# Substitutions in a minibinder against Csh2

The surface that this binder covers on Csh2, a bacterial CRISPR-associated protein, is a patchwork of loops, helices and short stretches of strand. It mixes charged and polar side chains with a few nonpolar ones. The binder is a helical miniprotein of 68 residues.

Target sequence: MSEIIKSEILFLYESKYNVPNGDPFTGEQRYDEETKKILISDVRIKRFIRTYLEDIENLPIYVSEKTGAGKTDAKGVLTWILSNKNPNNLKDVGKVLKEQIDVRLFGGISTLEEKEGKKLGYTNTHVQYTGPVQFALLNPSLNKVDLRMHQNTTHFKSKAENTQGSIGTTTVVPYAVNQIHGWVNSKSAEETGMTNEDLLFMLKALWYGTSGDGSSHSRSKIGQDSLLLLEIQYTQNNKKIYGVDKLITIVPNKNISSEAIRSTDDFTFNFAELNNAINSDKVIKVRYFTELENIEEELKVGHIESKFEKLQF

Starting binder sequence: MKLEELEEKLRMYMYFNYFGDEEGITYEDVKERVKPENFDKILKNMEALGDNKYLKLYKKYKEAAEKE

The predicted pose of the binder on its target:
Amino acid sequence: MSEIIKSEILFLYESKYNVPNGDPFTGEQRYDEETKKILISDVRIKRFIRTYLEDIENLPIYVSEKTGAGKTDAKGVLTWILSNKNPNNLKDVGKVLKEQIDVRLFGGISTLEEKEGKKLGYTNTHVQYTGPVQFALLNPSLNKVDLRMHQNTTHFKSKAENTQGSIGTTTVVPYAVNQIHGWVNSKSAEETGMTNEDLLFMLKALWYGTSGDGSSHSRSKIGQDSLLLLEIQYTQNNKKIYGVDKLITIVPNKNISSEAIRSTDDFTFNFAELNNAINSDKVIKVRYFTELENIEEELKVGHIESKFEKLQF
Amino acid sequence: MKLEELEEKLRMYMYFNYFGDEEGITYEDVKERVKPENFDKILKNMEALGDNKYLKLYKKYKEAAEKE
């Protein structure tokens, strides 16, 4: 509770020849044509986190297909939670919601109407929690990307297709260094009951929940590897560094355009502005994680080592 | 009926895995978009996304639809 310090998060992961944030209804990768950068939504990142926390860490998750168990509307889902995920038989709906780690991290809202909740014997049925952890709505990649068209042929036919075969087209990202920008609010953490342990689980889920190892079998994660995770902790709630999302840049190697980058061998990170910001008296500590020795060595050059703490996952 | 139940499972899957956090998107919004006339386009997109859980659920739906 009082242990949560105001912080900002920068999380870098790469994607190779995949669709890191495709729209399931259009099939298109989110993309800003003016800047030539792909965009990663906060919804996509929260899903990675939730899936990891539920499937790997076995933690209680509110926004989950398992929670609904055949219910067909949001009220039915909430009623199911109150009946099946309330082992202490709490009558306060807000407290039941806060037993779910994703509610403590990201917030949540009760959909149970006050009249119906009172009839069932519940109190505090009209709650809305603002999550202490928030991510930018859209997160631009650090490099420019020329999207590639990939043609698919589906073997399934529906009556809507009138028995003709179809050829679909999907946009593919050849390579992107994705940067996710997040905020941790200490006041909201007190309200939801988020602990430092909860925050550490979320940070671990960022690192491991975005990569496609063989155990998950999600194609959207195949070709994704985490590069660097930072949590920049401030000395006071009224302190901040402006433009945290601009502190890390990439420099393509000679004769390689930003759009032609295909691996970490094609560029270097520029940490100069990040190091300047961390050395200010506004920053008390940076918690970090990386498995890449070259990135860790680059990160440590020109900064105050006493401010850095490597996370243990 | 079992077919209608499988359709609803596809909708619930889409809502909770893709839209449940998105401000301003309700289950009813997803329900309006995830219906049989859109299933082929959604399937293609989900194959491109590599969402194997959706693909397995859709296979069960397809088998049930062929029995009717």

Every structure and outcome here comes from computer prediction, with no laboratory measurement behind it. Each variant is compared with the parent sequence, meaning the best design so far. The starting binder has no reliably predicted position on the target.

## 1. Y18L, E22A, G50D

Together, Y18L, E22A and G50D are predicted to be harmful. The binder trades an aromatic ring for leucine in helix 1, loses an acid from one loop and gains one in another, in place of a flexible glycine. Neither version docks reliably, so contacts cannot explain the decline, and the starting sequence remains the parent.

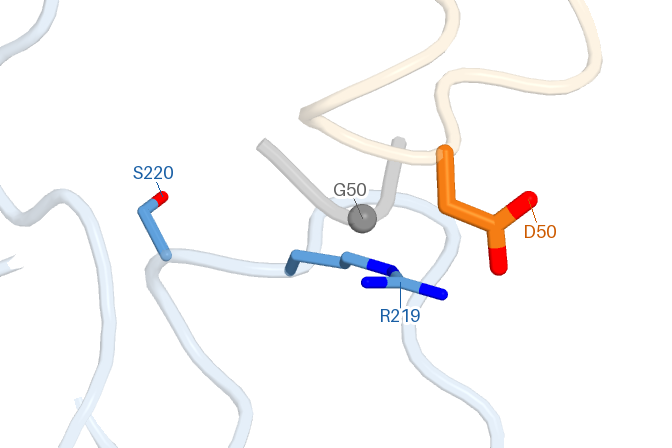
G50D is shown with target R219 and S220; in close-ups the old side chain is gray, the new one orange and the target's residues blue. The close-ups each come from a single predicted structure, whose polar contacts are dashed; the text follows the consensus of the predictions, so the two can differ.

## 2. N17D, V34L, E47R

The combination of N17D, V34L and E47R is predicted to be harmful. It turns an amide in helix 1 into an acid, lengthens a nonpolar loop residue and reverses a charge in helix 3. The binder's placement stays uncertain, and the substitutions are dropped.

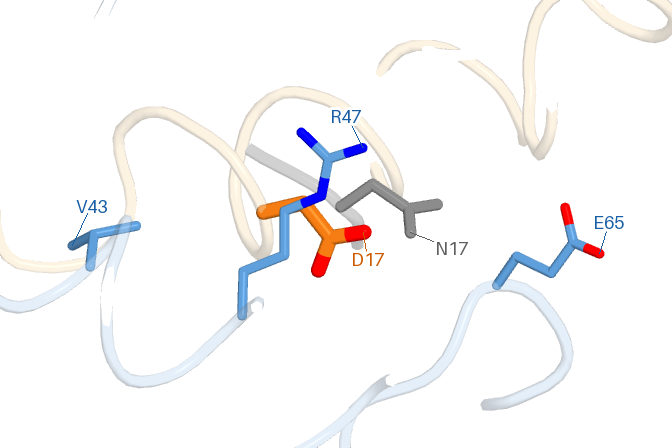
N17D is shown with target V43, R47 and E65.

## 3. I42L, G50Q, N52P

With I42L, G50Q and N52P, the predicted effect is harmful. The first only moves a side-chain branch in helix 3, while the others restrict the backbone around the start of helix 4. Lost flexibility might matter, but there is no dependable complex in which to check. The parent stays.

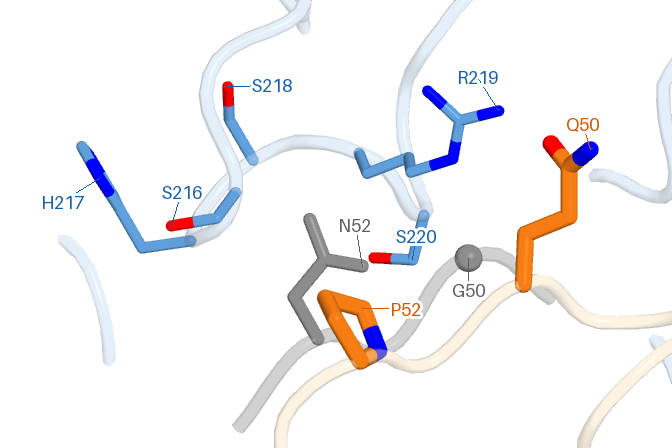
N52P and G50Q are shown with target residues S216 to S220.

## 4. E8H, L49D, G50N

E8H, L49D and G50N make a variant that is predicted to be harmful. Helix 1 loses an acid, a leucine at the end of helix 3 becomes charged, and the next residue gains an amide. Aspartate is much costlier to bury than leucine, though whether that applies here is unknown. None is kept.

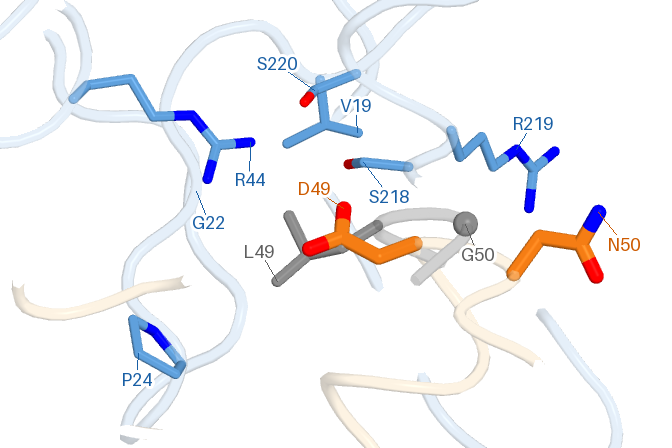
L49D and G50N are shown with target V19, G22, P24, R44 and S218 to S220.

## 5. Y13P, N45M, Y58W

Introducing Y13P, N45M and Y58W is predicted to be harmful. Proline lacks a backbone NH and may disrupt helix 1, while helix 3 loses a hydrogen-bonding amide and helix 4 gains a larger ring. No trustworthy interface emerges to separate these effects, and the set is discarded.

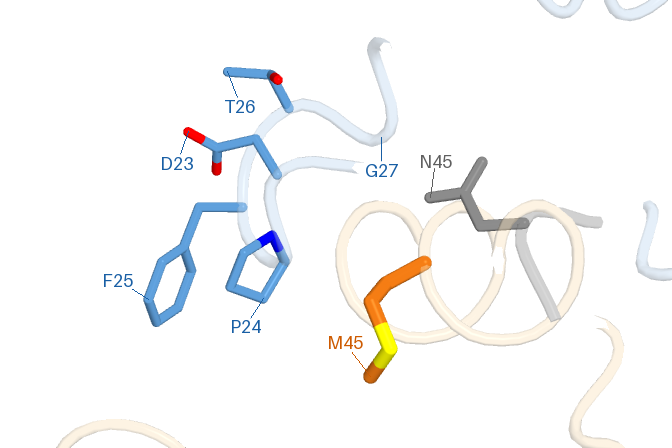
N45M is shown with target residues D23 to G27.

## 6. R33I, I42K, K44A

For R33I, I42K and K44A, the prediction is a harmful change. Helix 2 swaps a positive charge for a branched hydrocarbon, and helix 3 undergoes the reverse swap while losing a nearby lysine. The binder's position is still unresolved, so the cause is unclear. The parent is unchanged.

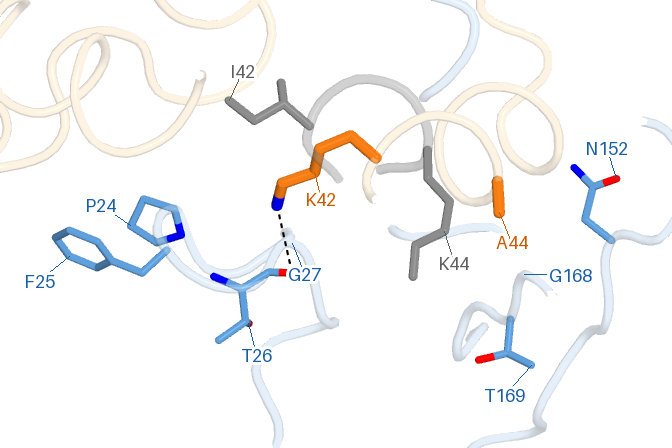
K44A and I42K are shown with target P24 to G27, N152, G168 and T169.

## 7. K41L, N45H, G50Y

The variant carrying K41L, N45H and G50Y is predicted to be harmful. Helix 3 and the following loop lose a charge and gain two rings. This extra packing surface does not yield a convincing complex, and it is not carried forward.

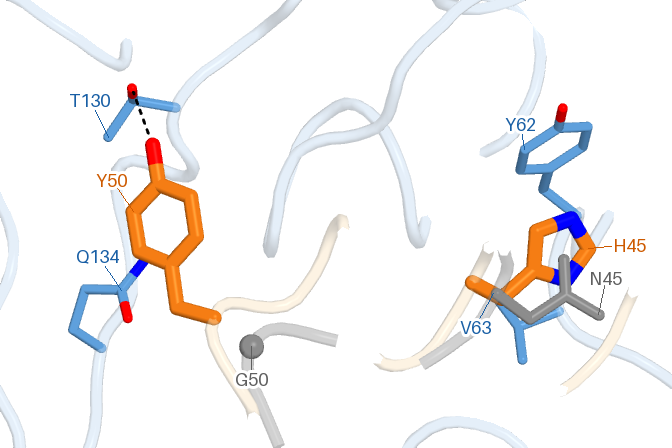
N45H and G50Y are shown with target Y62, V63, T130 and Q134, with the old binder laid onto the new pose.

## 8. R33L, V34K, L49E

Taken together, R33L, V34K and L49E are predicted to be harmful. A positive charge shifts from helix 2 into the next loop, and an acid replaces the leucine in helix 3. Docking is too uncertain to assign blame, and the parent holds.

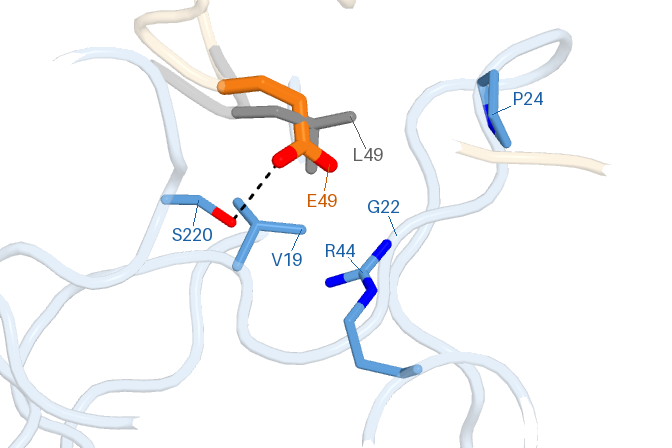
L49E is shown with target V19, G22, P24, R44 and S220.

## 9. N17L, R33H, M46P

N17L, R33H and M46P are predicted to be harmful as a group. Helix 1 loses an amide, helix 2 loses a long cation, and helix 3 receives a proline that may distort it. That is only an inference from general chemistry, since no reliable contacts are available. All are set aside.

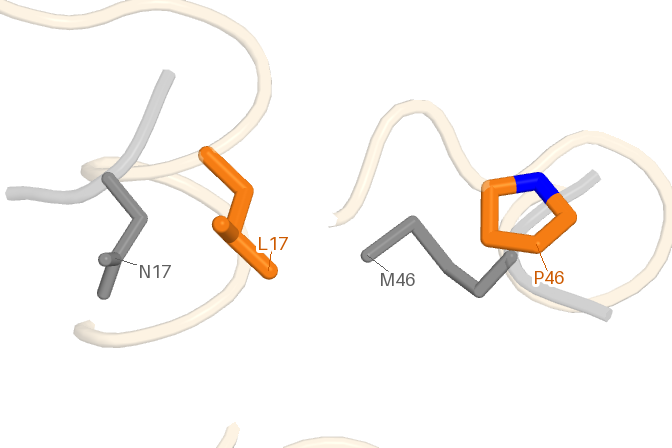
N17L and M46P are shown with the old binder laid onto the new pose and no target residue close enough to draw.

## 10. E8I, G20E, L49K

Combining E8I, G20E and L49K is predicted to be harmful. An acid in helix 1 becomes nonpolar, and both a loop glycine and binder L49 become charged. Neither charge sign at 49 has accompanied a credible docking mode, although other substitutions always came along. The parent is retained.

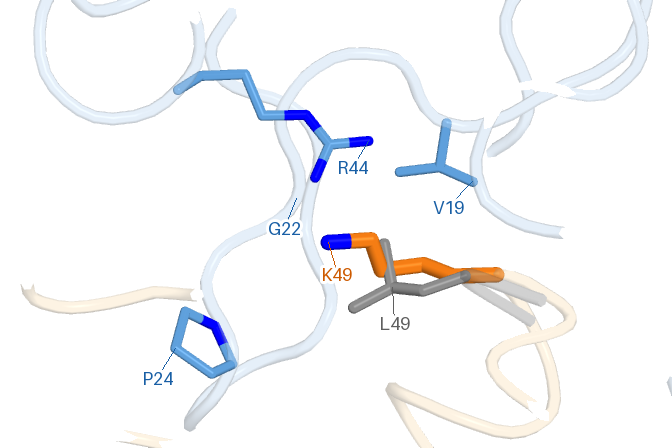
L49K is shown with target V19, G22, P24 and R44.

## 11. D40M, N45H, K53H

The set D40M, N45H and K53H is predicted to be harmful. Helices 3 and 4 each lose a charged side chain, and an imidazole ring replaces the amide at 45. With the binding site undetermined, the loss has no structural explanation. The set is dropped.

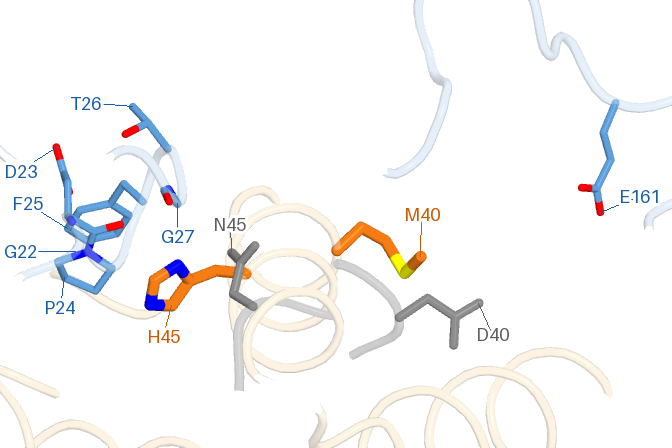
N45H and D40M are shown with target G22 to G27 and E161.

## 12. Y13W, E22I, D40F

Y13W, E22I and D40F are, in combination, predicted to be harmful. A ring in helix 1 grows, and acids in a loop and helix 3 become hydrophobic. Nonpolar surface helps only where it finds a matching partner, and none can be identified with confidence here. The starting sequence remains the parent.

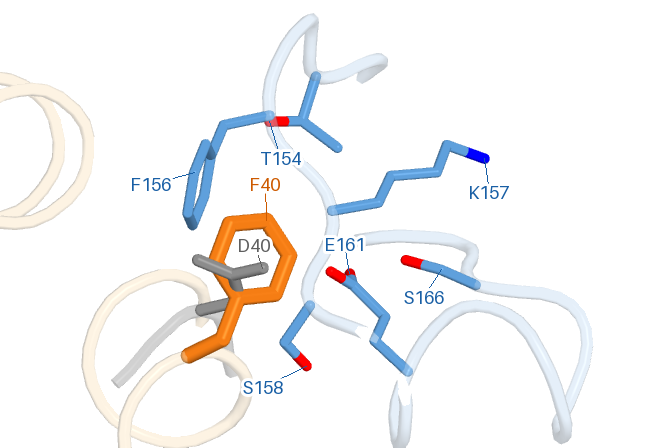
D40F is shown with target T154, F156, K157, S158, E161 and S166.

## 13. F16Y, G20A, L49F

F16Y, G20A and L49F are predicted to be helpful, by a large margin. The binder now has a well-defined place on the target. In helix 1, binder Y16 lies against target V63, S64 and E65 and makes a hydrogen bond involving backbone with target R47. Its added hydroxyl plausibly suits this partly polar patch. Binder A20, in the next loop, only grazes target V63.

In helix 3, binder F49 rests on target V19, G22, D23 and P24. A flat ring can cover the exposed backbone of a glycine and the ring of a proline, which may explain the fit. The two aromatics look like anchors, but no substitution is tested alone. All three enter the parent sequence.

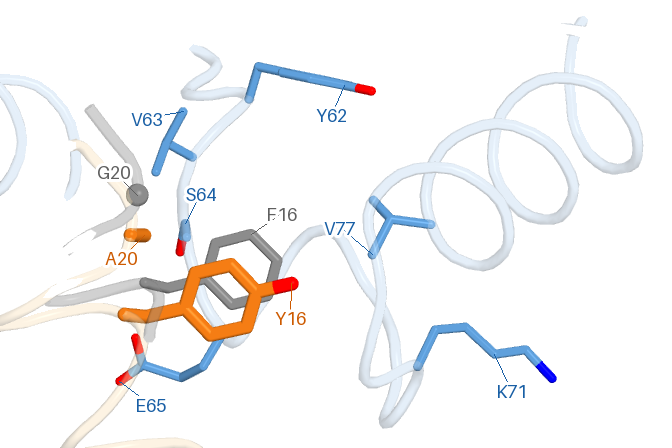
F16Y and G20A are shown with target Y62 to E65, K71 and V77.

## 14. R11Q, A48V, N52E

Adding R11Q, A48V and N52E is predicted to be helpful. Binder A48 in helix 3 already touches target T170. The larger valine also reaches H150 on the target's strands, and neighboring binder F49 now meets T170 as well. In helix 4, binder N52 only brushes target R219, whereas E52 lies against it and forms a salt bridge.

Position 11 in helix 1 has no persistent target contact before or after, and binder D21 and E22 lose their packing on target V43. Fuller packing and the new charge pair probably outweigh that loss, though their shares cannot be separated. This variant becomes the parent.

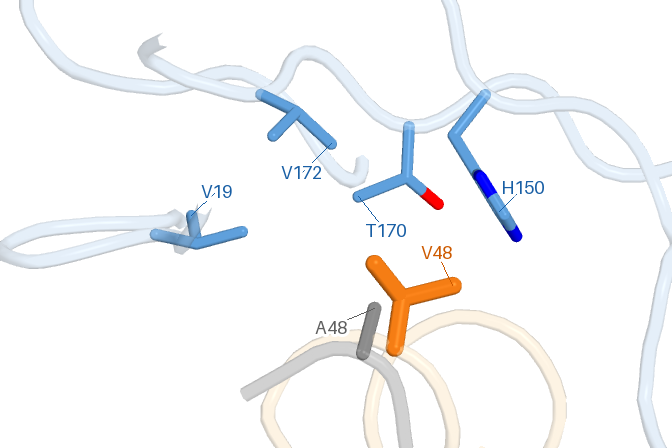
A48V is shown with target V19, H150, T170 and V172.

## 15. M14V, D40E, Y54F

M14V, D40E and Y54F are predicted to be harmless, leaving the design about level with its parent. Binder M14 in helix 1 packs against target P24 and F25, which the shorter valine scarcely reaches. In helix 3, D40 has no lasting target contact, but E40 touches and hydrogen-bonds to target S166 while approaching the like charge of target E161.

Binder K44 also picks up target T154, and position 54 in helix 4 makes no regular contact with either ring. Gains and losses may simply cancel. The parent stays as it is.

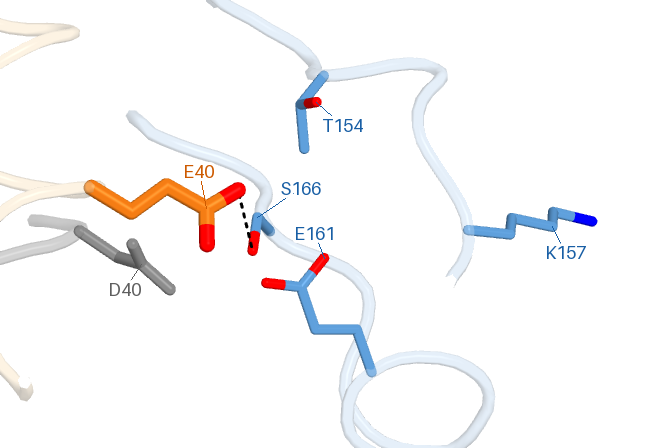
D40E is shown with target T154, K157, E161 and S166.

## 16. R33V, K41R, F49I

The predicted effect of R33V, K41R and F49I is strongly harmful. Binder F49 spans target V19, G22, D23, P24 and T170, but isoleucine retains only V19. Position 33 in helix 2 touches target F25 either way. In helix 3, R41 exchanges the lysine's packing on target T26 for a hydrogen bond to the backbone of F25.

Binder N45 also bonds to that backbone, and binder D21 and E22 regain target V43, yet these gains do not rescue the variant. Losing the ring at 49 is the likeliest cause, suggesting that shape matters beyond hydrophobicity, although that substitution is not isolated. The parent is kept.

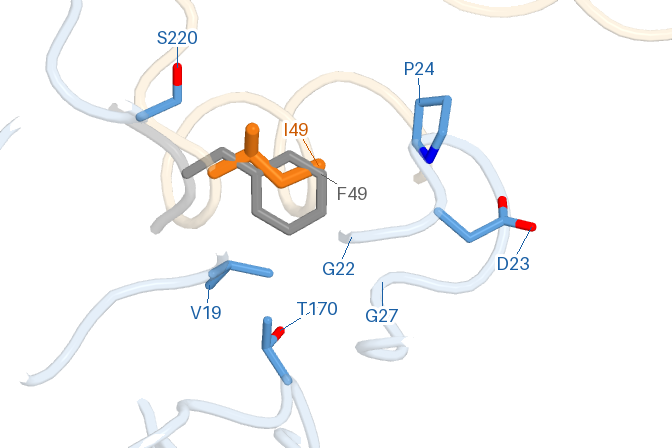
F49I is shown with target V19, G22, D23, P24, G27, T170 and S220.

## 17. E8F, E22R, K44R

E8F, E22R and K44R together are predicted to be very harmful. Binder E22 forms a salt bridge from its loop to target R30, and R22 puts two positive charges close together instead. In helix 1, E8 only skims target G70, whereas F8 packs against target K71, T72, D73 and V77. In helix 3, R44 contacts target T153 and T154 in place of the lysine's N152.

Helix 1 seems to shift: binder E5 and K9 gain backbone hydrogen bonds to target G70 and T67, respectively, while binder Y16 loses target R47 and E65, and binder Y27 loses target T72. Repulsion and a disturbed Y16 could both contribute. None of the substitutions is kept.

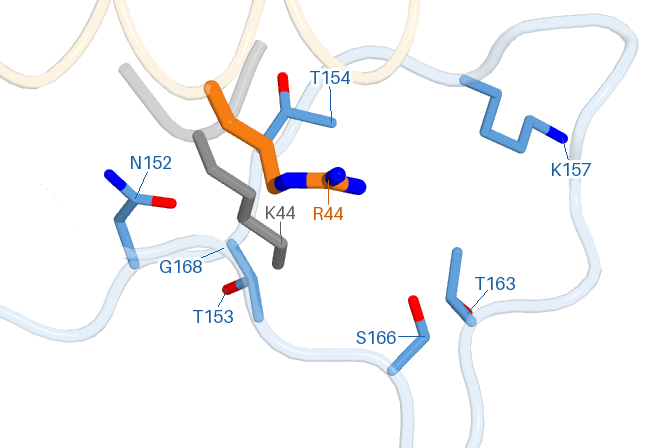
K44R is shown with target N152, T153, T154, K157, T163, S166 and G168.

## What Csh2 wants from a binder

The best design overall is variant 14, which carries R11Q, F16Y, G20A, A48V, L49F and N52E. It is predicted to be far better than the start, with a confidently modelled interface.

Final binder sequence: MKLEELEEKLQMYMYYNYFADEEGITYEDVKERVKPENFDKILKNMEVFGDEKYLKLYKKYKEAAEKE

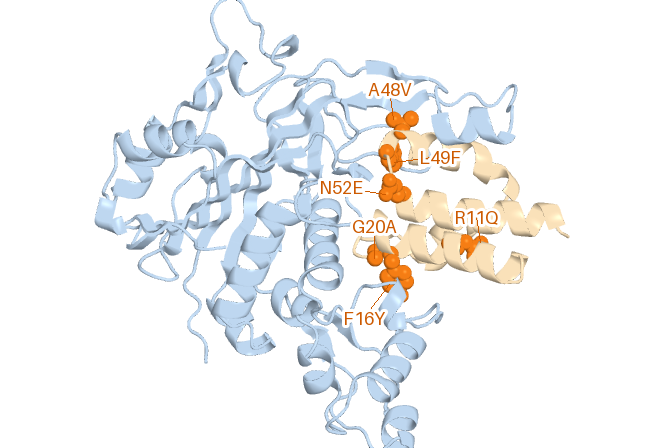
The final complex is shown with the target pale blue, the binder pale orange and the side chains that differ from the start as orange spheres.

The predictions favor broad nonpolar coverage of the target loop around P24 and F25. Binder F49 supplies an aromatic ring there, supported by M14, Y18, F19, V34, I42 and M46, while binder N45 hydrogen-bonds to the P24 backbone and target T170. Alongside, a compact nonpolar residue such as V48 suits target H150 and T170. On the patch from target V63 to E65, the modelled interface uses a tyrosine at binder 16 and a hydrogen-bonding amide at 17, with binder M12 and Y27 reaching target T72.

The predictions also favor complementary charges: binder D21, E22 and E52 pair with target R50, R30 and R219, respectively, and binder K53 with target D55. They argue against replacing the ring at 49 with a smaller aliphatic side chain, putting a positive charge opposite target R30, or adding contacts at the expense of those made by Y16. Because substitutions always came in groups, these preferences remain inferences.